# Substitutions in a minibinder against a Veronia bacterial Ig-like domain-containing protein

The target was a bacterial Ig-like domain-containing protein from Veronia.

Target sequence: MKKFVTTAAMILASTFAFSASALDMKVIPNSGSAWVEVHNNGVPVAGATVTVDGNSYTTPESGLLFVRISDDEDDRYVFTAEDMAGNKVSKTRLVYKD

Starting binder sequence: SKEKYKVVLEDDKGNKFTLNVEIPKENLEEFKKILSKFEKKVVKKVVGIIEFVQQMGGVSPKEVVKQAKMLGLEKYADKLIKLAKLLNQ

In silico complex, binder last:
Amino acid sequence: MKKFVTTAAMILASTFAFSASALDMKVIPNSGSAWVEVHNNGVPVAGATVTVDGNSYTTPESGLLFVRISDDEDDRYVFTAEDMAGNKVSKTRLVYKD
Amino acid sequence: SKEKYKVVLEDDKGNKFTLNVEIPKENLEEFKKILSKFEKKVVKKVVGIIEFVQQMGGVSPKEVVKQAKMLGLEKYADKLIKLAKLLNQ
């Protein structure tokens, strides 16, 4: 009988009361897809909603998502991230289909 | 058969990440061992790759290399392939 002990998570970077002003997003386009990173003043943002091409995704604790673009066209896509406080950031990126 | 585990990692800035893995019980210790060998500065991106692999239900070594390159992790590709294989057994 084997007992797995998962190391207890210690949660959290401290946040400032004004974190809304520092919400940002990095988008790295990748053959019909993109890596999306959501952070606030360099701190990964979990639970943010990323919207692109009519689809929504929720960032994990890393703040880093792989998203697929359903369309088969090379086009400019608007990526929008919204944190749980309602702050938003948007960026437009060209995504090629290889 | 695969079971669900939580693995906690820390990056070079002190951010902690709880990685949820679904992995055969017998592979967990080797998986954690390989994970411990990554430099802290790349931990966030390694977590992202592992989550991607699980999201896809497994990926080929070629796809792992491609995504590693996109995230600037090309020099860690062999370790990432090993992690991906442990998830898929």

All structures and effects on binding were computed, and none was tested experimentally.

## Round 1

The starting design, as the first lead, received F17->N and F52->R. F17, in strand 2, had rested against target P44, E61 and S62, and F52, in helix 2, against target W35 and F66. The predicted consequence for complex formation was a large loss. No reliable pose emerged. Exchanging two aromatic rings for polar groups probably removed useful packing, although the two effects could not be separated.

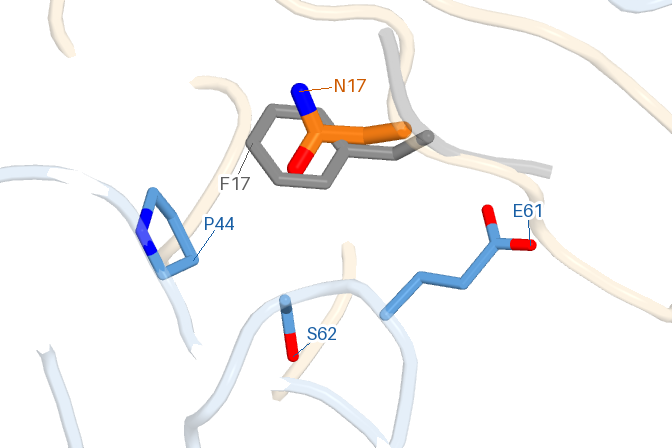
F17->N overlaid on the lead's pose near target P44, E61 and S62, with the old side chain gray, the new one orange and target residues blue. These views use one predicted model apiece and draw its polar contacts as dashes; the text goes by what most predictions agree on, which may be fewer bonds.

## Round 2

K6->L changed a strand 1 residue without steady target contact, and L71->P changed a helix 3 residue that lay against target W35. The variant was predicted to bind far less strongly than the current lead. Its placement was uncertain. Proline lacks the backbone amide hydrogen that helices rely on, so it may have distorted helix 3 besides removing the leucine contact.

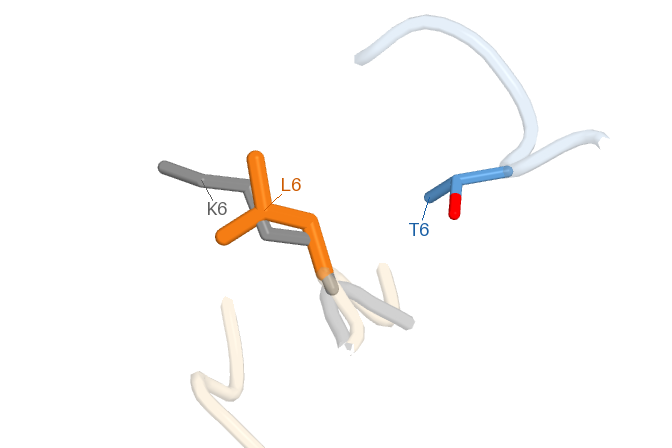
K6->L overlaid on the lead's pose, with target T6.

## Round 3

This round combined G48->I, Q55->W and M70->S. In helix 2, G48 had grazed target W35 and L64, and Q55 target F66, while M70 in helix 3 had leaned on target N30. Modelled binding was much worse. No dependable complex was obtained. Two bulky additions might have crowded the face of helix 2, but the shortened side chain at position 70 could also have contributed.

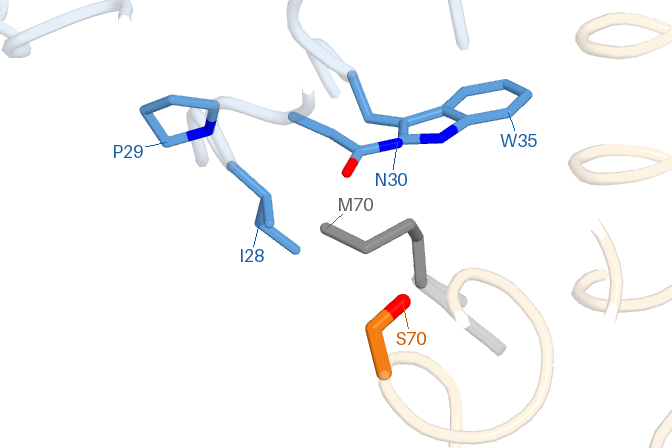
M70->S beside target I28, P29, N30 and W35.

## Round 4

F17->V replaced the ring lying against target P44, E61 and S62, and G48->A added a methyl group near target W35 and L64. The computed effect on association was a loss. The variant could not be placed with confidence. Valine may have been too short to cover the surface that phenylalanine occupied, though neither substitution was tested alone.

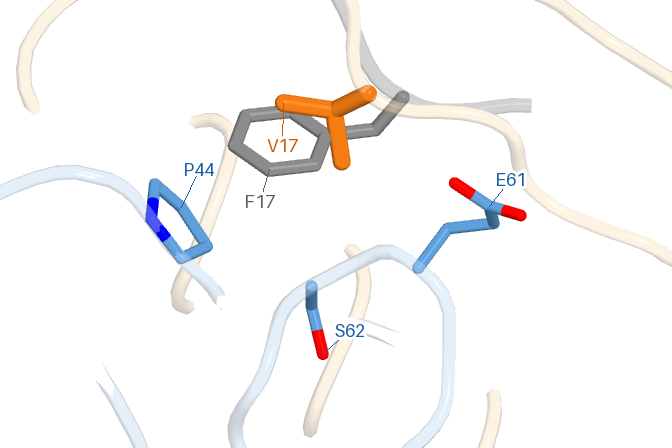
F17->V beside target P44, E61 and S62.

## Round 5

K6->E, K16->T and G48->K were introduced together. K6 had no lasting partner, K16 had brushed target E61, and G48 had lightly touched target W35 and L64. Binding was predicted to be far weaker than for the current lead. The bound geometry was unresolved. One plausible cause was a long, charged lysine facing two hydrophobic target side chains.

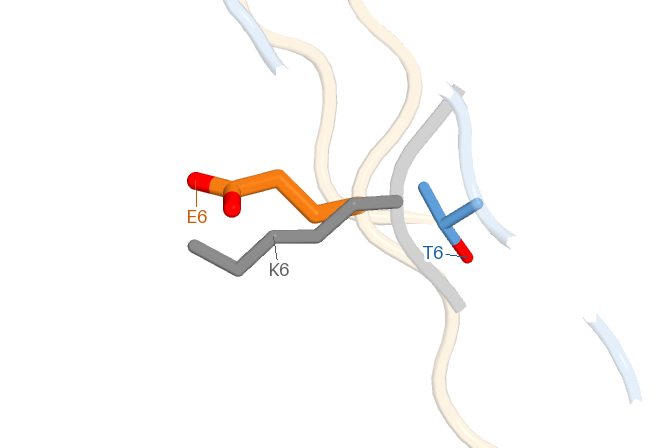
K6->E overlaid on the lead's pose, with target T6.

## Round 6

F17->V was paired with K25->Q and L28->Q in helix 1. Of the original residues, only F17 had steadily engaged the target, at P44, E61 and S62. The variant was expected to bind worse. Again, no trustworthy pose was found. A similar decline in both variants carrying V17 pointed toward the missing ring, without proving it responsible.

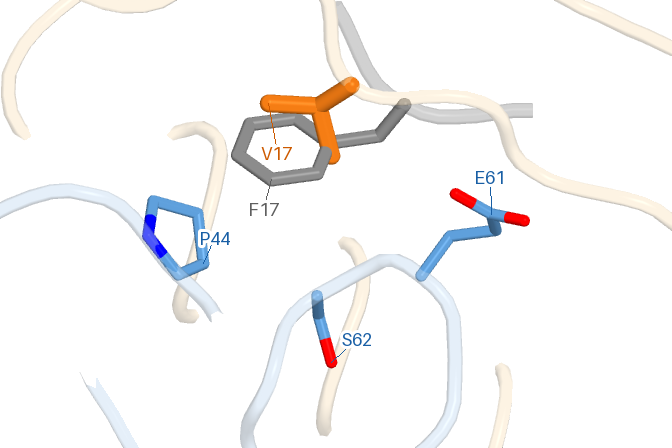
F17->V with target P44, E61 and S62.

## Round 7

E39->P altered a loop residue with no steady target contact, and G48->A altered the glycine that skimmed target W35 and L64. The predicted result for complex formation was a large gain, and the variant became the current lead.

Binder A48 packed against target L64, while P39 made no lasting contact. Elsewhere, binder N15 met target P44, binder K44 reached target L64, and binder E51 hydrogen-bonded to the backbone of target E61. Binder I49 lost its packing with target W35, and binder Q67 its hydrogen bond to target N30. The methyl group may have filled a small gap, or proline may have stiffened the loop, but their contributions were not separated.

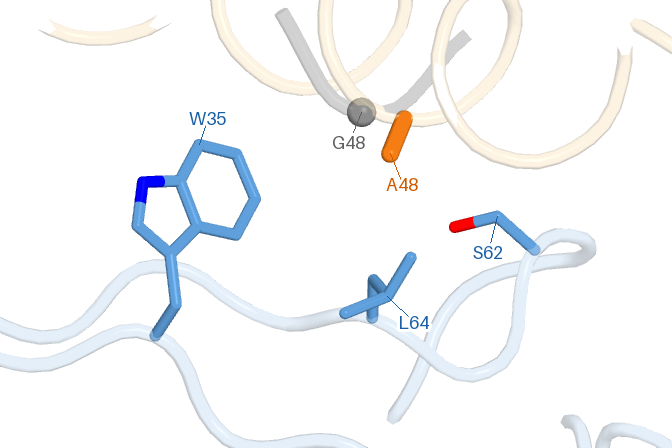
G48->A beside target W35, S62 and L64.

## Round 8

The single substitution V8->E changed a strand 1 residue that had no persistent contact with the target. The variant was predicted to bind more strongly than the current lead and replaced it. Binder E8 also lacked a steady partner, so the contacts did not explain the gain.

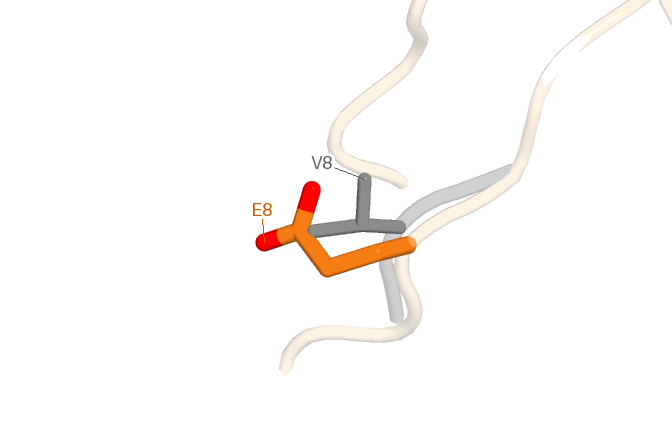
V8->E, with no target residue close enough to be drawn.

## Round 9

E51->K reversed a charge in helix 2. The glutamate had packed against target P60 and hydrogen-bonded to target S62 and to the backbone of target E61 and S62. The variant bound much worse in the prediction. It had no reliable pose. A carboxylate can accept hydrogen bonds from backbone amides and a serine hydroxyl, whereas charged lysine only donates them, so an anchor to this target loop was probably lost.

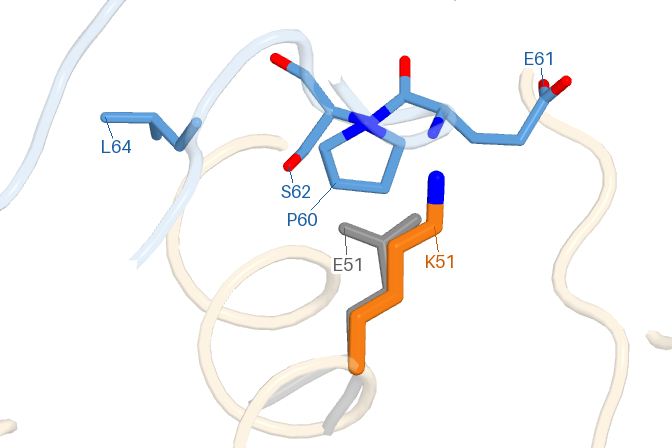
E51->K overlaid on the lead's pose, with target P60, E61, S62 and L64.

## Round 10

N15->L and K16->F in strand 2 accompanied M56->I in helix 2. N15 had contacted target P44, K16 had grazed target E61, and M56 had rested on target F66. The modelled consequence was a large loss of binding. The complex was too uncertain to assign a cause, though two new hydrophobic side chains might have disturbed strand 2.

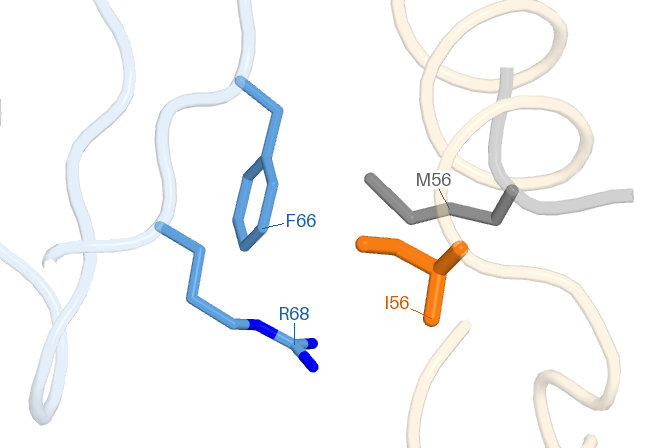
M56->I beside target F66 and R68.

## Round 11

Helix 2 received K44->Q, K45->R and M56->E. K44 had formed a salt bridge with target E37 and packed against target P44 and L64. K45 had only brushed target L64, and M56 had lain on target F66. Predicted binding was stronger than for the current lead, and all three substitutions were carried forward.

Binder Q44 hydrogen-bonded to target E37 and the backbone of target S62, and packed against target P44 and S62. Binder R45 took over the salt bridge to target E37, despite the nearby positive charge of target K26. Binder E56 formed another with target R68. Better charge pairing was a likely explanation, although no single substitution could be credited.

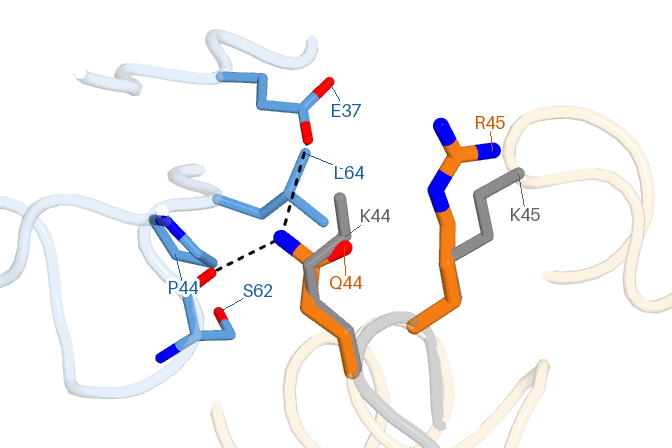
K44->Q and K45->R beside target E37, P44, S62 and L64.

## Round 12

E51->A removed the carboxylate bound to the target's P60 to S62 loop. Q67->L replaced a helix 3 residue that had hydrogen-bonded to target W35 and packed against target W35 and F66. The variant was predicted to bind much worse.

Binder L67 retained that packing and had a backbone hydrogen bond to target W35, but binder A51 had no steady contact. Among other shifts, binder N15 left target P44 and binder F52 left target W35, while binder E63 paired with target R68. Loss of the loop anchor seemed the likelier cause.

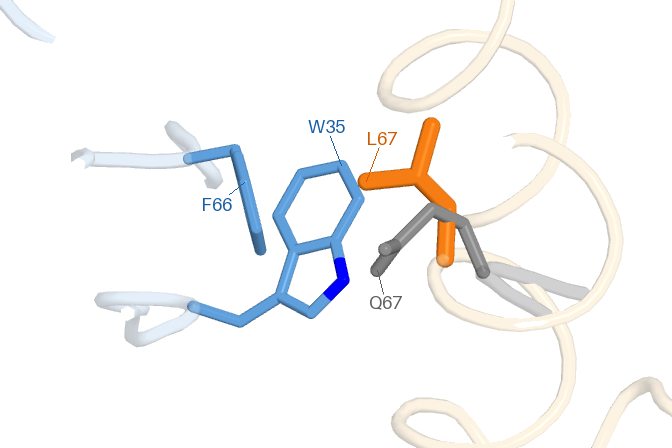
Q67->L beside target W35 and F66.

## Round 13

Q44->H, E56->N and K66->M were combined. Q44 had engaged target E37, P44 and S62, E56 had paired with target R68, and K66 had skimmed target N30 and S31. The computed effect on complex formation was a loss.

Binder H44 stayed against target P44 and S62 and reached target L64, but lacked the hydrogen bond to target E37. Binder N56 and M66 had no lasting partners. The lost polar interactions may have outweighed new packing by binder M70 against target W35 and F66.

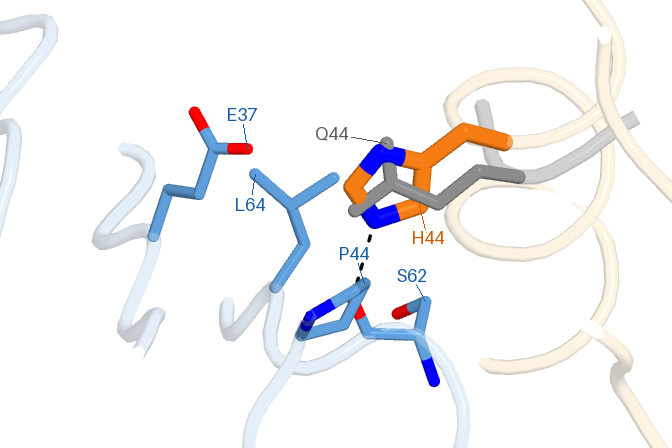
Q44->H beside target E37, P44, S62 and L64.

## Round 14

A48->G removed the methyl group touching target L64, and F52->M replaced the ring against target W35 and F66. The variant was predicted to bind about as strongly as the current lead, which was retained.

Binder M52 contacted both aromatic residues, while G48 touched the target only lightly. Binder I49, E56 and L71 gained packing against target W35, F66 and L64, respectively. Methionine apparently supplied adequate hydrophobic surface, and repacking may have offset the missing methyl. Alanine was thus dispensable in this combination.

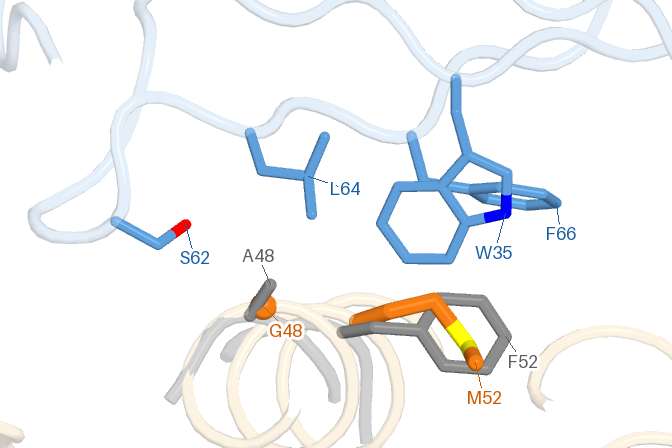
F52->M and A48->G beside target W35, S62, L64 and F66.

## Round 15

This round introduced I49->V, E51->V and L71->M. I49 had grazed target W35, L71 had packed against it, and E51 had held the target's P60 to S62 loop. Modelled binding was far worse. No credible pose resulted. Valine's inability to make the glutamate's side-chain hydrogen bonds was a likely factor, though the other substitutions could not be excluded.

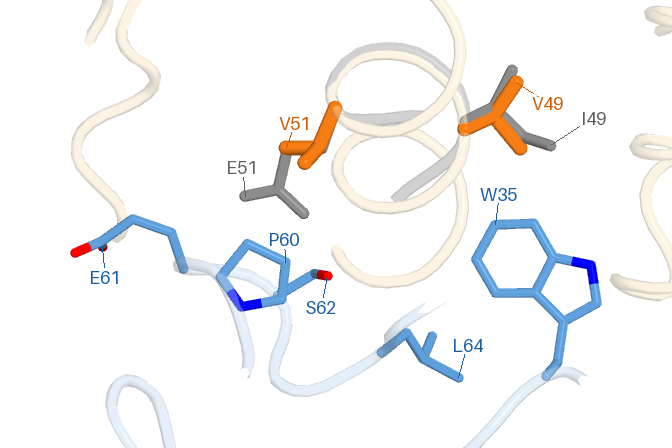
E51->V and I49->V overlaid on the lead's pose, with target W35, P60, E61, S62 and L64.

## Round 16

R45->V, E51->S and M70->L were made together. R45 had paired with target E37, E51 had bound the target's P60 to S62 loop, and M70 had touched target N30. The predicted consequence for association was a loss.

Binder V45 and S51 made no steady contacts, whereas L70 lay against target I28 and N30. Binder T18 lost its backbone hydrogen bond to target E61, and binder Q67 its packing with target W35 and F66. Serine was probably too short to reach the loop, and valine could not sustain a salt bridge.

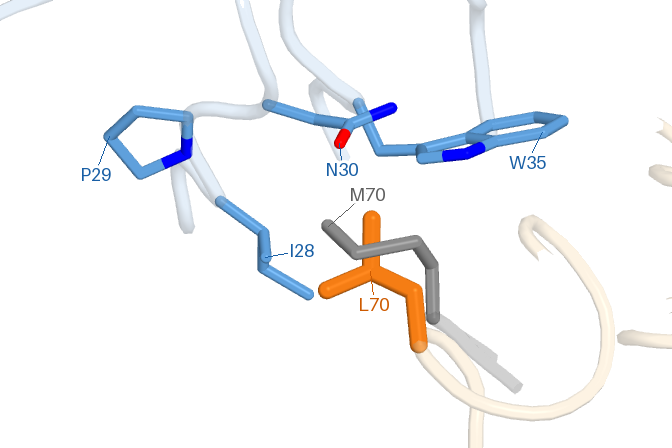
M70->L beside target I28, P29, N30 and W35.

## Round 17

E51->R alone replaced the glutamate that contacted target P60, E61 and S62. The variant was expected to bind far less strongly than the current lead.

Binder R51 still touched target P60 and hydrogen-bonded to target S62, and it added a salt bridge with target E61. However, the hydrogen bonds to the loop backbone disappeared, as did packing of binder F17, V47 and Q67 against target P44, S62 and W35, respectively. This suggested that gripping the backbone mattered more than complementing the loop's charge.

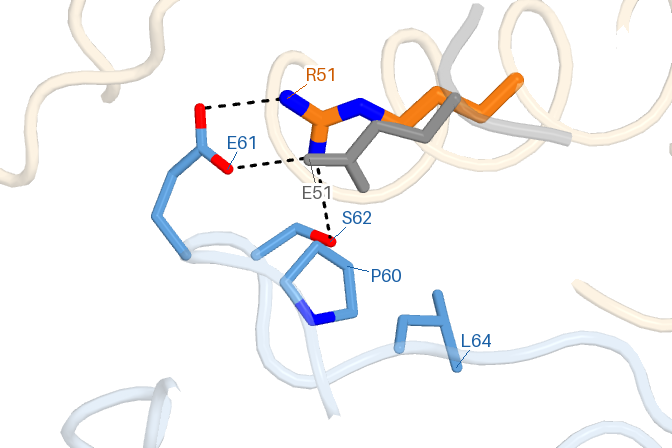
E51->R beside target P60, E61, S62 and L64.

## Round 18

V47->Y enlarged a helix 2 residue resting on target S62, and Q67->V shortened one engaging target W35 and F66. The variant was computed to bind much worse.

Binder Y47 contacted target E61 and S62, and binder V67 retained both aromatic partners. Although unchanged, binder E51 lost its hydrogen bonds to the backbone of target E61 and S62. The bulky tyrosine may have displaced this anchor, but its effect was not isolated.

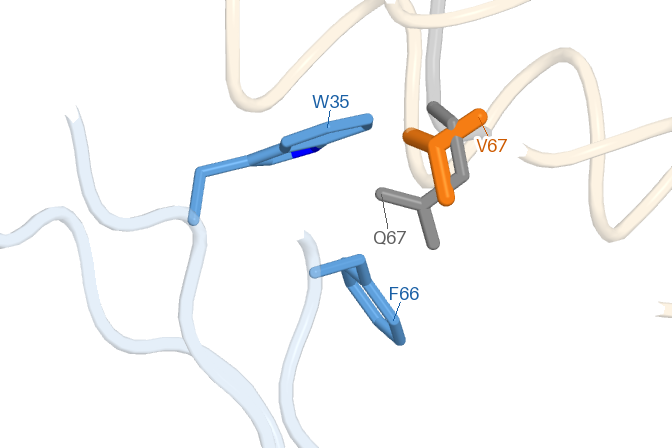
Q67->V beside target W35 and F66.

## Round 19

F17->Y added a hydroxyl to the ring lying against target P44, E61 and S62. Essentially no difference in complex formation was predicted, and the current lead was kept. Binder Y17 preserved all three partners, binder Q44 gained target L64, and binder R45 no longer sat near target K26. The aromatic ring appeared to be the useful feature.

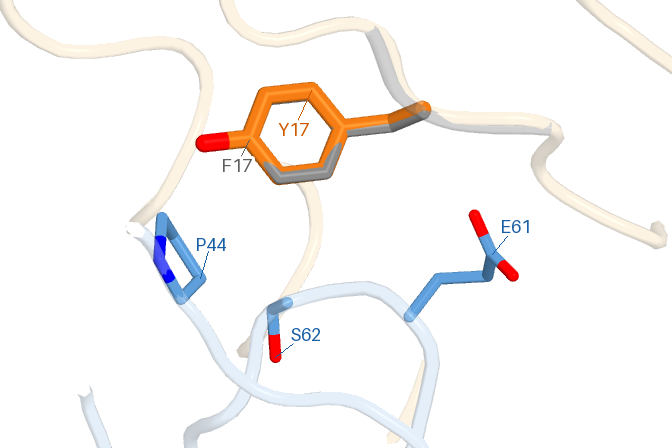
F17->Y beside target P44, E61 and S62.

## Final design and target preferences

The best design overall arose in round 11 and carried V8->E, E39->P, K44->Q, K45->R, G48->A and M56->E. It had a confidently modelled interface and was predicted to bind far better than the starting design.

Final binder sequence: SKEKYKVELEDDKGNKFTLNVEIPKENLEEFKKILSKFPKKVVQRVVAIIEFVQQEGGVSPKEVVKQAKMLGLEKYADKLIKLAKLLNQ

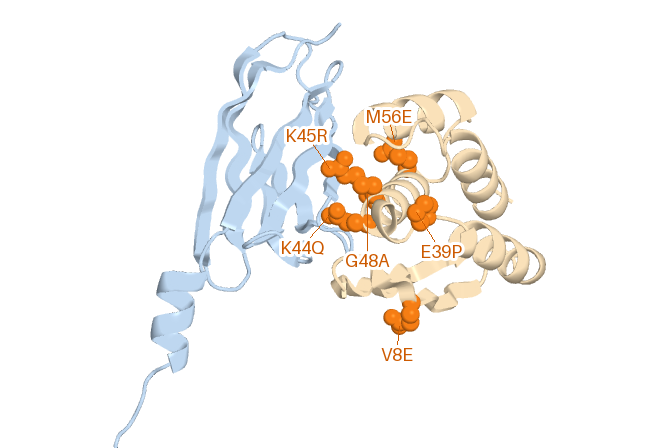
The final complex, with the target pale blue, the binder pale orange and side chains differing from the start as orange spheres.

The predictions most clearly favored glutamate at binder position 51, hydrogen-bonded to the target's P60 to S62 loop. They also favored an aromatic ring at position 17 against target P44, E61 and S62, a small residue at 48 facing target L64, and phenylalanine or methionine at 52 against target W35 and F66. Binder Q67 and L71 completed the packing around that aromatic patch. Binder Q44 and R45 facing target E37, with binder E56 facing target R68, were favored as a group. Binder E8 improved predicted binding without a steady contact.

The predictions argued against replacing binder E51, even with an arginine able to form a salt bridge. With less certainty, because the substitutions came in combinations, they disfavored bulky residues at binder positions 47 and 48, loss of the ring at 17, arginine at 52, proline within helix 3, and removal of the polar partners of target E37 and R68.